How can a binder grip a surface where oily side chains sit among amides and charges? This largely helical site on an ArsR family transcriptional regulator from Dictyoglomus poses that problem: covering its phenylalanine and isoleucines can also strip water from polar neighbours, which then need new partners.

Target sequence: MPKKENYTALSDEALQNMSDILKILAHPLRIKLIFILAQNSATVSDLLKILNVRQPNLSQHLTLLKRVKLLKTKREGKSVYYQLSHPEIRDLLESINEITKEIQR

Starting nanobody (VHH) sequence: QVQLQESGGGLVQPGGSLRLSCAASGFSFDLYGMSWVRQAPGEGREWVSTIFAFDNITAYADSVKGRFTIARDNVKNTLYLLMDSLKSDDTAVYYCAYGYHFERKYAYWGQGTQVTVSS

Nothing here is measured in a laboratory; the structures and the effect of each mutation are computed predictions. Each candidate is made from, and compared with, the best design so far, called the baseline. Mutations are always in the binder, whose binding loops are CDR1, CDR2 and CDR3. Numbering is sequential along each chain.

Q: Binder Tyr32, in CDR1, rests against target Phe35, Gln39 and Arg90 and hydrogen-bonds to Glu94. What does Tyr32 to His do?

A: Predicted affinity is far lower, and the baseline stays. No reliable bound arrangement emerges. The smaller, more polar ring probably cannot match tyrosine's combination of packing surface and reach.

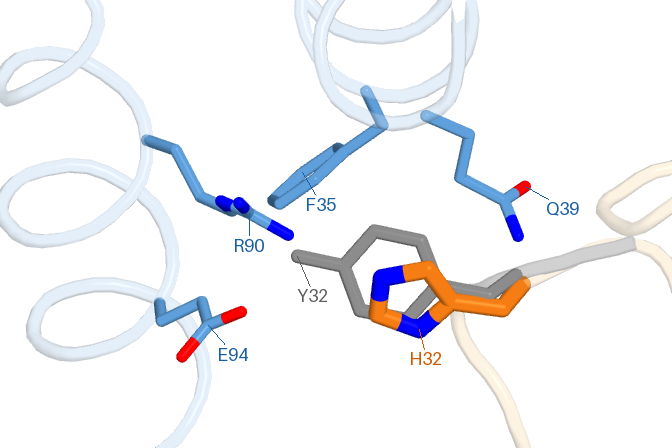
Tyr32 to His, overlaid on the baseline pose, with the old side chain gray, the new one orange, and target Phe35, Gln39, Arg90 and Glu94 blue. In every panel, a dashed line is a polar contact in that particular model; only those that persist from model to model count as bonds in the text.

Q: In CDR2, binder Phe52 lies against target Ile50. How does Phe52 to Arg fare?

A: It underperforms heavily in silico and is dropped. The binder cannot be placed with confidence, plausibly because a charged group makes a poor cover for isoleucine's hydrocarbon.

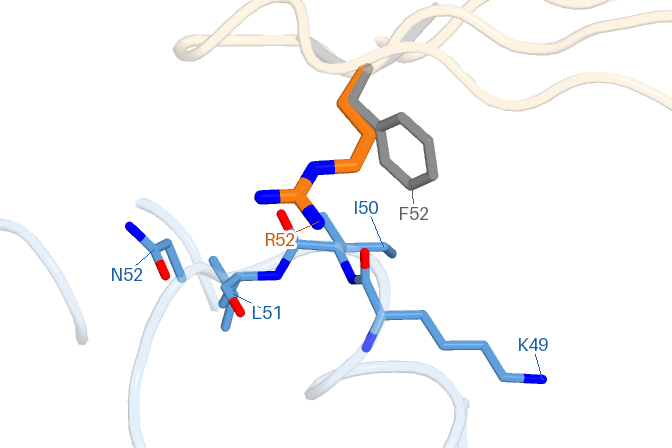
Phe52 to Arg, overlaid on the baseline pose, with target Lys49, Ile50, Leu51 and Asn52.

Q: Binder Leu31, in CDR1, contacts target Phe35 and Asn97. What follows from Leu31 to Pro?

A: The candidate is set aside with much lower predicted affinity and no dependable pose. Proline lacks leucine's reach and restricts the backbone, and either could be responsible.

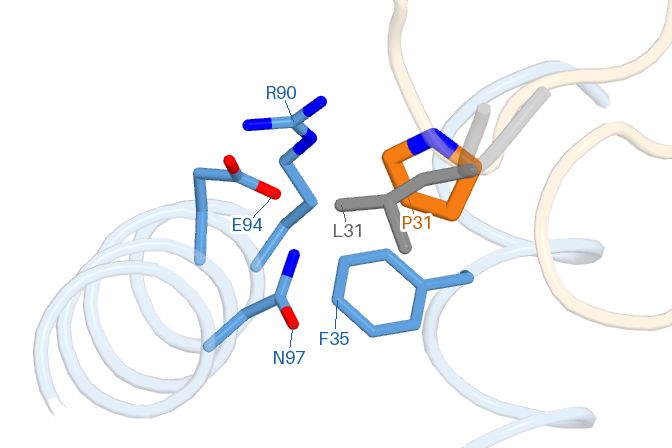
Leu31 to Pro, with target Phe35, Arg90, Glu94 and Asn97.

Q: What about Leu31 to Thr, at the same contact with target Phe35 and Asn97?

A: This also underperforms badly in silico, so leucine stays. The pose is again uncertain. Since threonine has no backbone-locking ring, the likely shared cause is the loss of leucine's nonpolar bulk beside target Phe35.

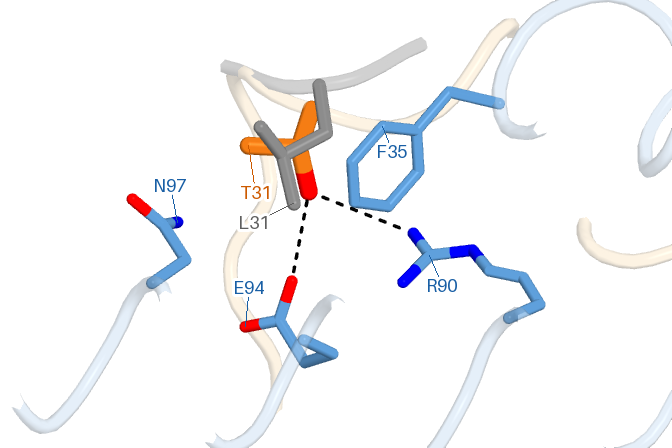
Leu31 to Thr, with target Phe35, Arg90, Glu94 and Asn97.

Q: Binder Tyr100, in CDR3, leans on target Ile36 and Ile50. What does Tyr100 to Trp do?

A: Predicted affinity is higher, and this becomes the baseline. Tryptophan keeps both contacts, adds target Gln39, Asn40, Ser41, Ala42 and Asp46, and hydrogen-bonds to the Ile36 backbone. Its broader ring, which carries an NH donor, probably suits this partly oily, partly polar patch.

Elsewhere, binder Tyr32, Ile57 and His101 gain packing against target Glu94, Leu51 and Asn40, respectively. Binder Phe102 loses its contacts with target Ala42, Asp46 and Ile50.

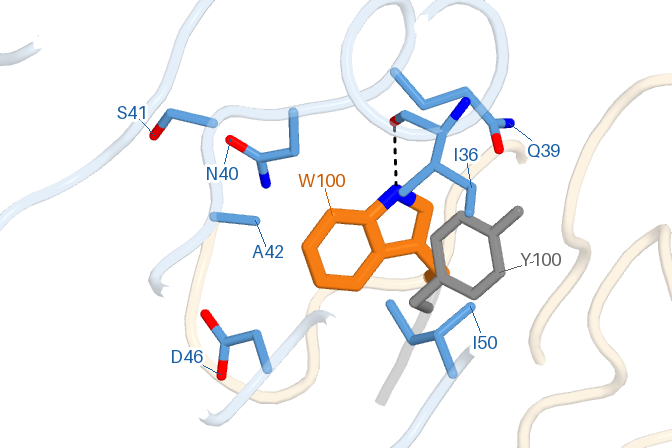
Tyr100 to Trp, with target Ile36, Gln39, Asn40, Ser41, Ala42, Asp46 and Ile50.

Q: Binder His101, in CDR3, now sits against target Asn40. How does His101 to Gly fare?

A: Predicted affinity is essentially unchanged, and the baseline keeps histidine. Glycine only grazes target Asn40, suggesting that the ring's contact is worth little here.

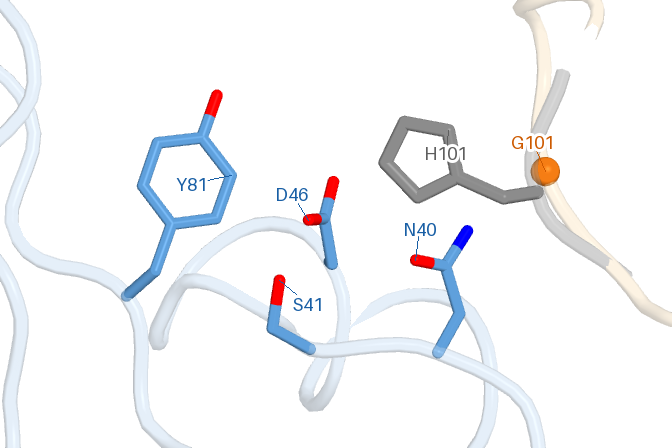
His101 to Gly, with target Asn40, Ser41, Asp46 and Tyr81.

Q: Binder Tyr98, in CDR3, lies against target Gln39 and hydrogen-bonds to Arg90. What follows from Tyr98 to Gln?

A: The candidate underperforms by a wide margin in silico and is dropped. Glutamine scarcely reaches target Gln39 and makes no bond to Arg90, while binder Tyr32 loses target Phe35. Hydrogen-bonding ability alone seems insufficient without a rigid ring to pack and position the polar group.

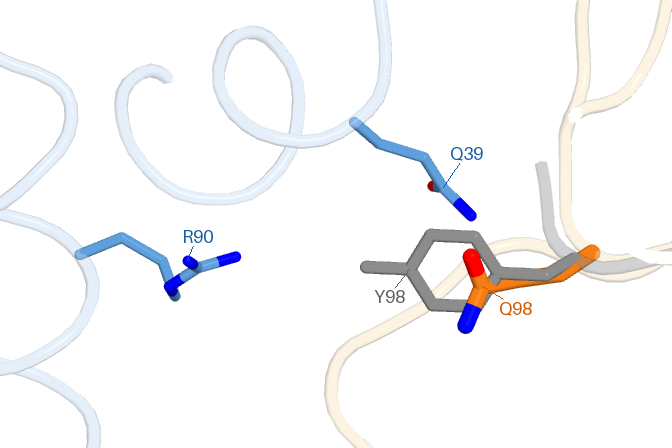
Tyr98 to Gln, with target Gln39 and Arg90.

Q: Binder Tyr32 nestles among target Phe35, Gln39, Arg90 and Glu94, hydrogen-bonding to the last. What does Tyr32 to Trp do?

A: Predicted affinity is far lower, so tyrosine remains. No trustworthy pose results. Tryptophan is bulkier and lacks the hydroxyl; taken with the histidine result, this suggests that the position needs tyrosine's particular shape and chemistry.

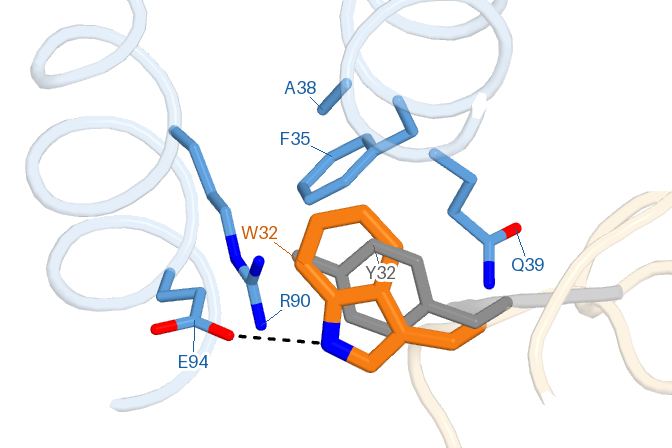
Tyr32 to Trp, with target Phe35, Ala38, Gln39, Arg90 and Glu94.

Q: Binder Gly99, in CDR3, just brushes target Gln39. How does Gly99 to Gln fare?

A: It underperforms in silico and is not kept. Glutamine only skims target Gln39 and Asn40. Binder Asp55 gains packing on target Asn52 and a hydrogen bond to its backbone, but binder Tyr98 loses its bond to target Arg90. A side chain here may disturb the loop's fit.

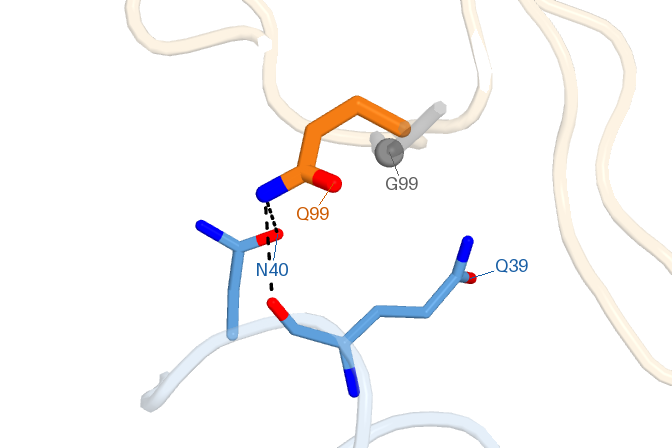
Gly99 to Gln, with target Gln39 and Asn40.

Q: What happens with Tyr98 to Arg, which replaces the side chain touching target Gln39 and bonding to Arg90?

A: Much lower predicted affinity leaves the baseline in place. No convincing complex is modelled. Losing the ring probably matters, as with glutamine, and a positive charge near target Arg90 may add repulsion.

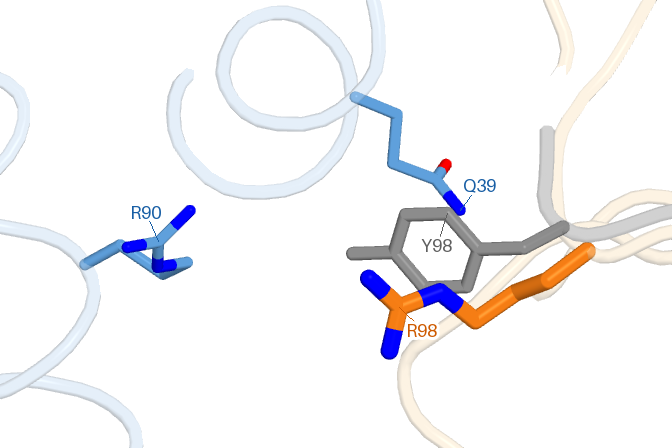
Tyr98 to Arg, with target Gln39 and Arg90.

Q: Binder Phe102, in CDR3, has no consistent target contact in this baseline. What does Phe102 to Asp do?

A: It outperforms the baseline in silico and is carried forward with Trp100. Aspartate makes no lasting contact either, though binder Asp55 now packs against target Asn52 and hydrogen-bonds to its backbone. Local contacts do not explain the gain. A charged group may simply suit a position facing water better than an oily ring does.

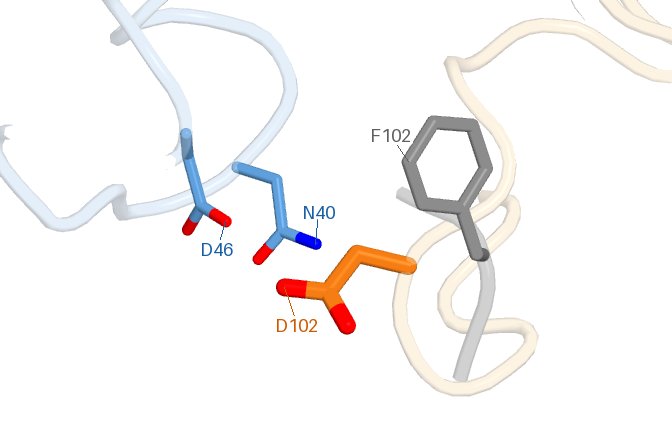
Phe102 to Asp, with target Asn40 and Asp46.

Q: Binder Gly99 still makes only glancing contact with target Gln39. What follows from Gly99 to Asn?

A: Predicted affinity is far lower, and glycine stays. Asparagine hardly engages target Gln39 and Asn40, and binder Asp55 loses both interactions with target Asn52. The loop may depend on glycine's small size or backbone freedom.

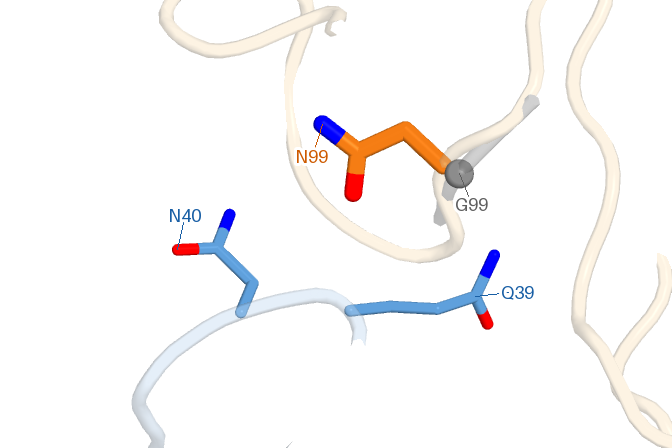
Gly99 to Asn, with target Gln39 and Asn40.

Q: Binder Tyr32 still contacts target Phe35, Gln39, Arg90 and Glu94, with a hydrogen bond to Glu94. How does Tyr32 to His fare on this baseline?

A: Once more it underperforms severely in silico and is dropped. This time histidine is modelled against target Phe35 and Gln39, hydrogen-bonding to Arg90 and Glu94 without packing on them. Binder Asp55 and Ile57 also lose packing on target Asn52 and Leu51, respectively. Hydrogen bonds apparently do not compensate for a poorer fit.

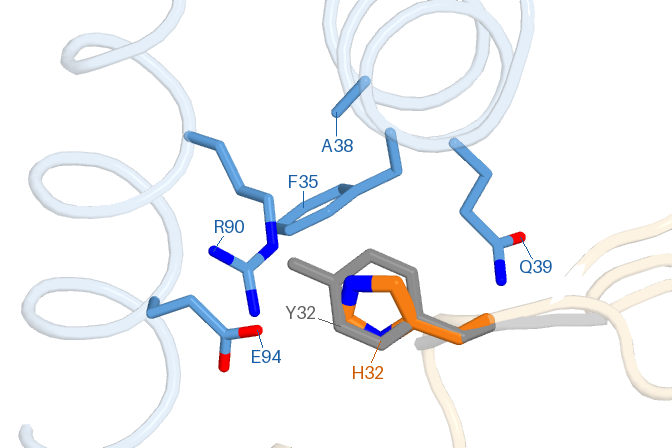
Tyr32 to His, with target Phe35, Ala38, Gln39, Arg90 and Glu94.

Q: Binder His101 now has no persistent target contact. How does His101 to Gly fare on this baseline?

A: Predicted affinity is higher, and Gly101 joins Trp100 and Asp102 in the baseline. Glycine only brushes target Asn40, but the backbone of binder Trp100 gains a hydrogen bond to that residue. Binder Ile57 loses target Leu51, and binder Trp100 loses target Ser41.

Glycine may let the loop settle into the new bond. The same mutation makes no clear difference alongside binder Phe102, perhaps because histidine there has a contact to give up.

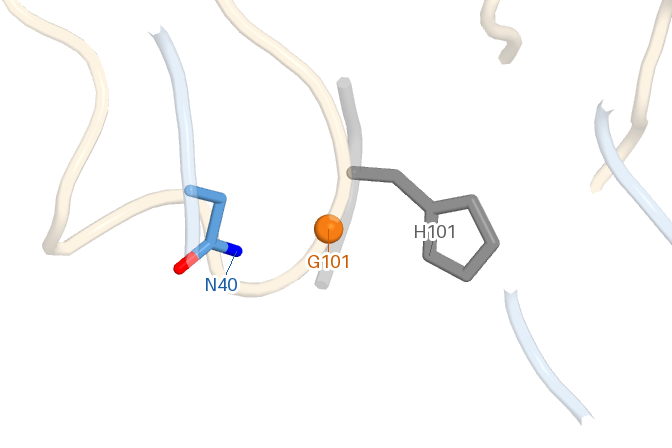
His101 to Gly, with target Asn40.

Q: Binder Phe52 continues to cover target Ile50. What does Phe52 to Asp do?

A: The candidate greatly underperforms in silico, so phenylalanine stays. Aspartate scarcely meets target Ile50, binder Phe54 loses target Ile36, and binder Asp55 loses its hold on target Asn52. New contacts from binder Ile57 to target Asn52 and binder Trp100 to target Asp46 do not compensate. As with arginine, charge seems a poor substitute for nonpolar packing.

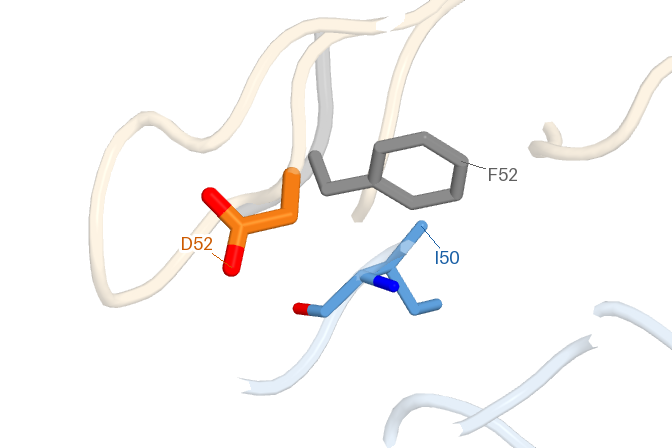
Phe52 to Asp, with target Ile50.

Q: What follows from Gly99 to Tyr, where the binder's glycine lightly touches target Gln39?

A: Predicted affinity is much lower, and the baseline holds. Despite its size, tyrosine still only grazes target Gln39. Binder Tyr98 loses its packing there, and binder Trp100 loses its backbone bond to target Asn40. The added bulk probably displaces both neighbours.

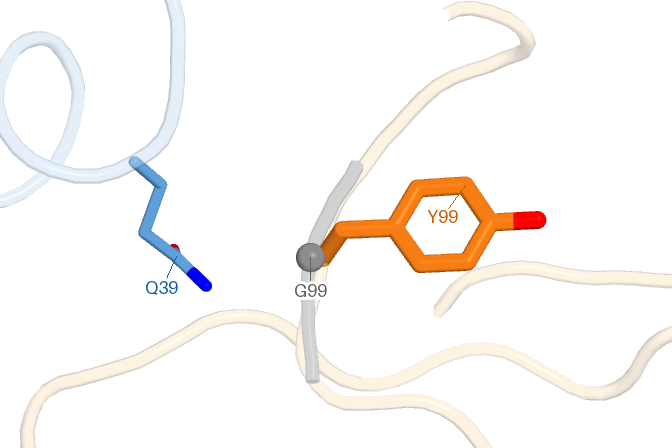
Gly99 to Tyr, with target Gln39.

The best design overall combines Tyr100 to Trp, His101 to Gly and Phe102 to Asp. Its predicted affinity is far higher than that of the start, and its interface is modelled with confidence.

Final sequence: QVQLQESGGGLVQPGGSLRLSCAASGFSFDLYGMSWVRQAPGEGREWVSTIFAFDNITAYADSVKGRFTIARDNVKNTLYLLMDSLKSDDTAVYYCAYGWGDERKYAYWGQGTQVTVSS

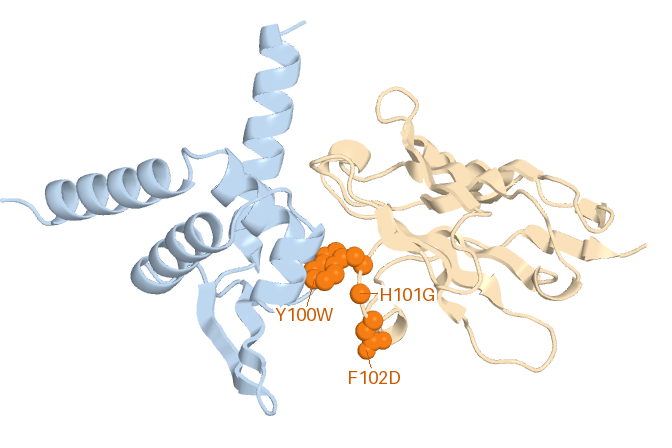
The final complex, with the target pale blue, the binder pale orange, and side chains that differ from the start as orange spheres.

The predictions favor a binder that meets this target with well-fitted rings and nonpolar side chains. Around target Phe35, Gln39, Arg90 and Glu94, they favor leucine at binder position 31 and tyrosines at 32 and 98, where each tyrosine both packs and hydrogen-bonds. Over target Ile50 they favor binder Phe52 and Trp100, the latter also reaching target Ile36 and the adjoining loop.

Other modelled contacts are untested by mutation. Binder Asp30 and Asp55 form salt bridges with target Lys101 and Lys32, respectively, binder Phe54 covers target Lys32, Phe35 and Ile36, and the backbone of binder Gly33 bonds to target Gln39.

Within CDR3, the predictions favor glycine on both sides of the tryptophan, together with aspartate at 102. They disfavor charge at binder position 52, proline or threonine at 31, the tested replacements for either tyrosine, and added bulk at 99.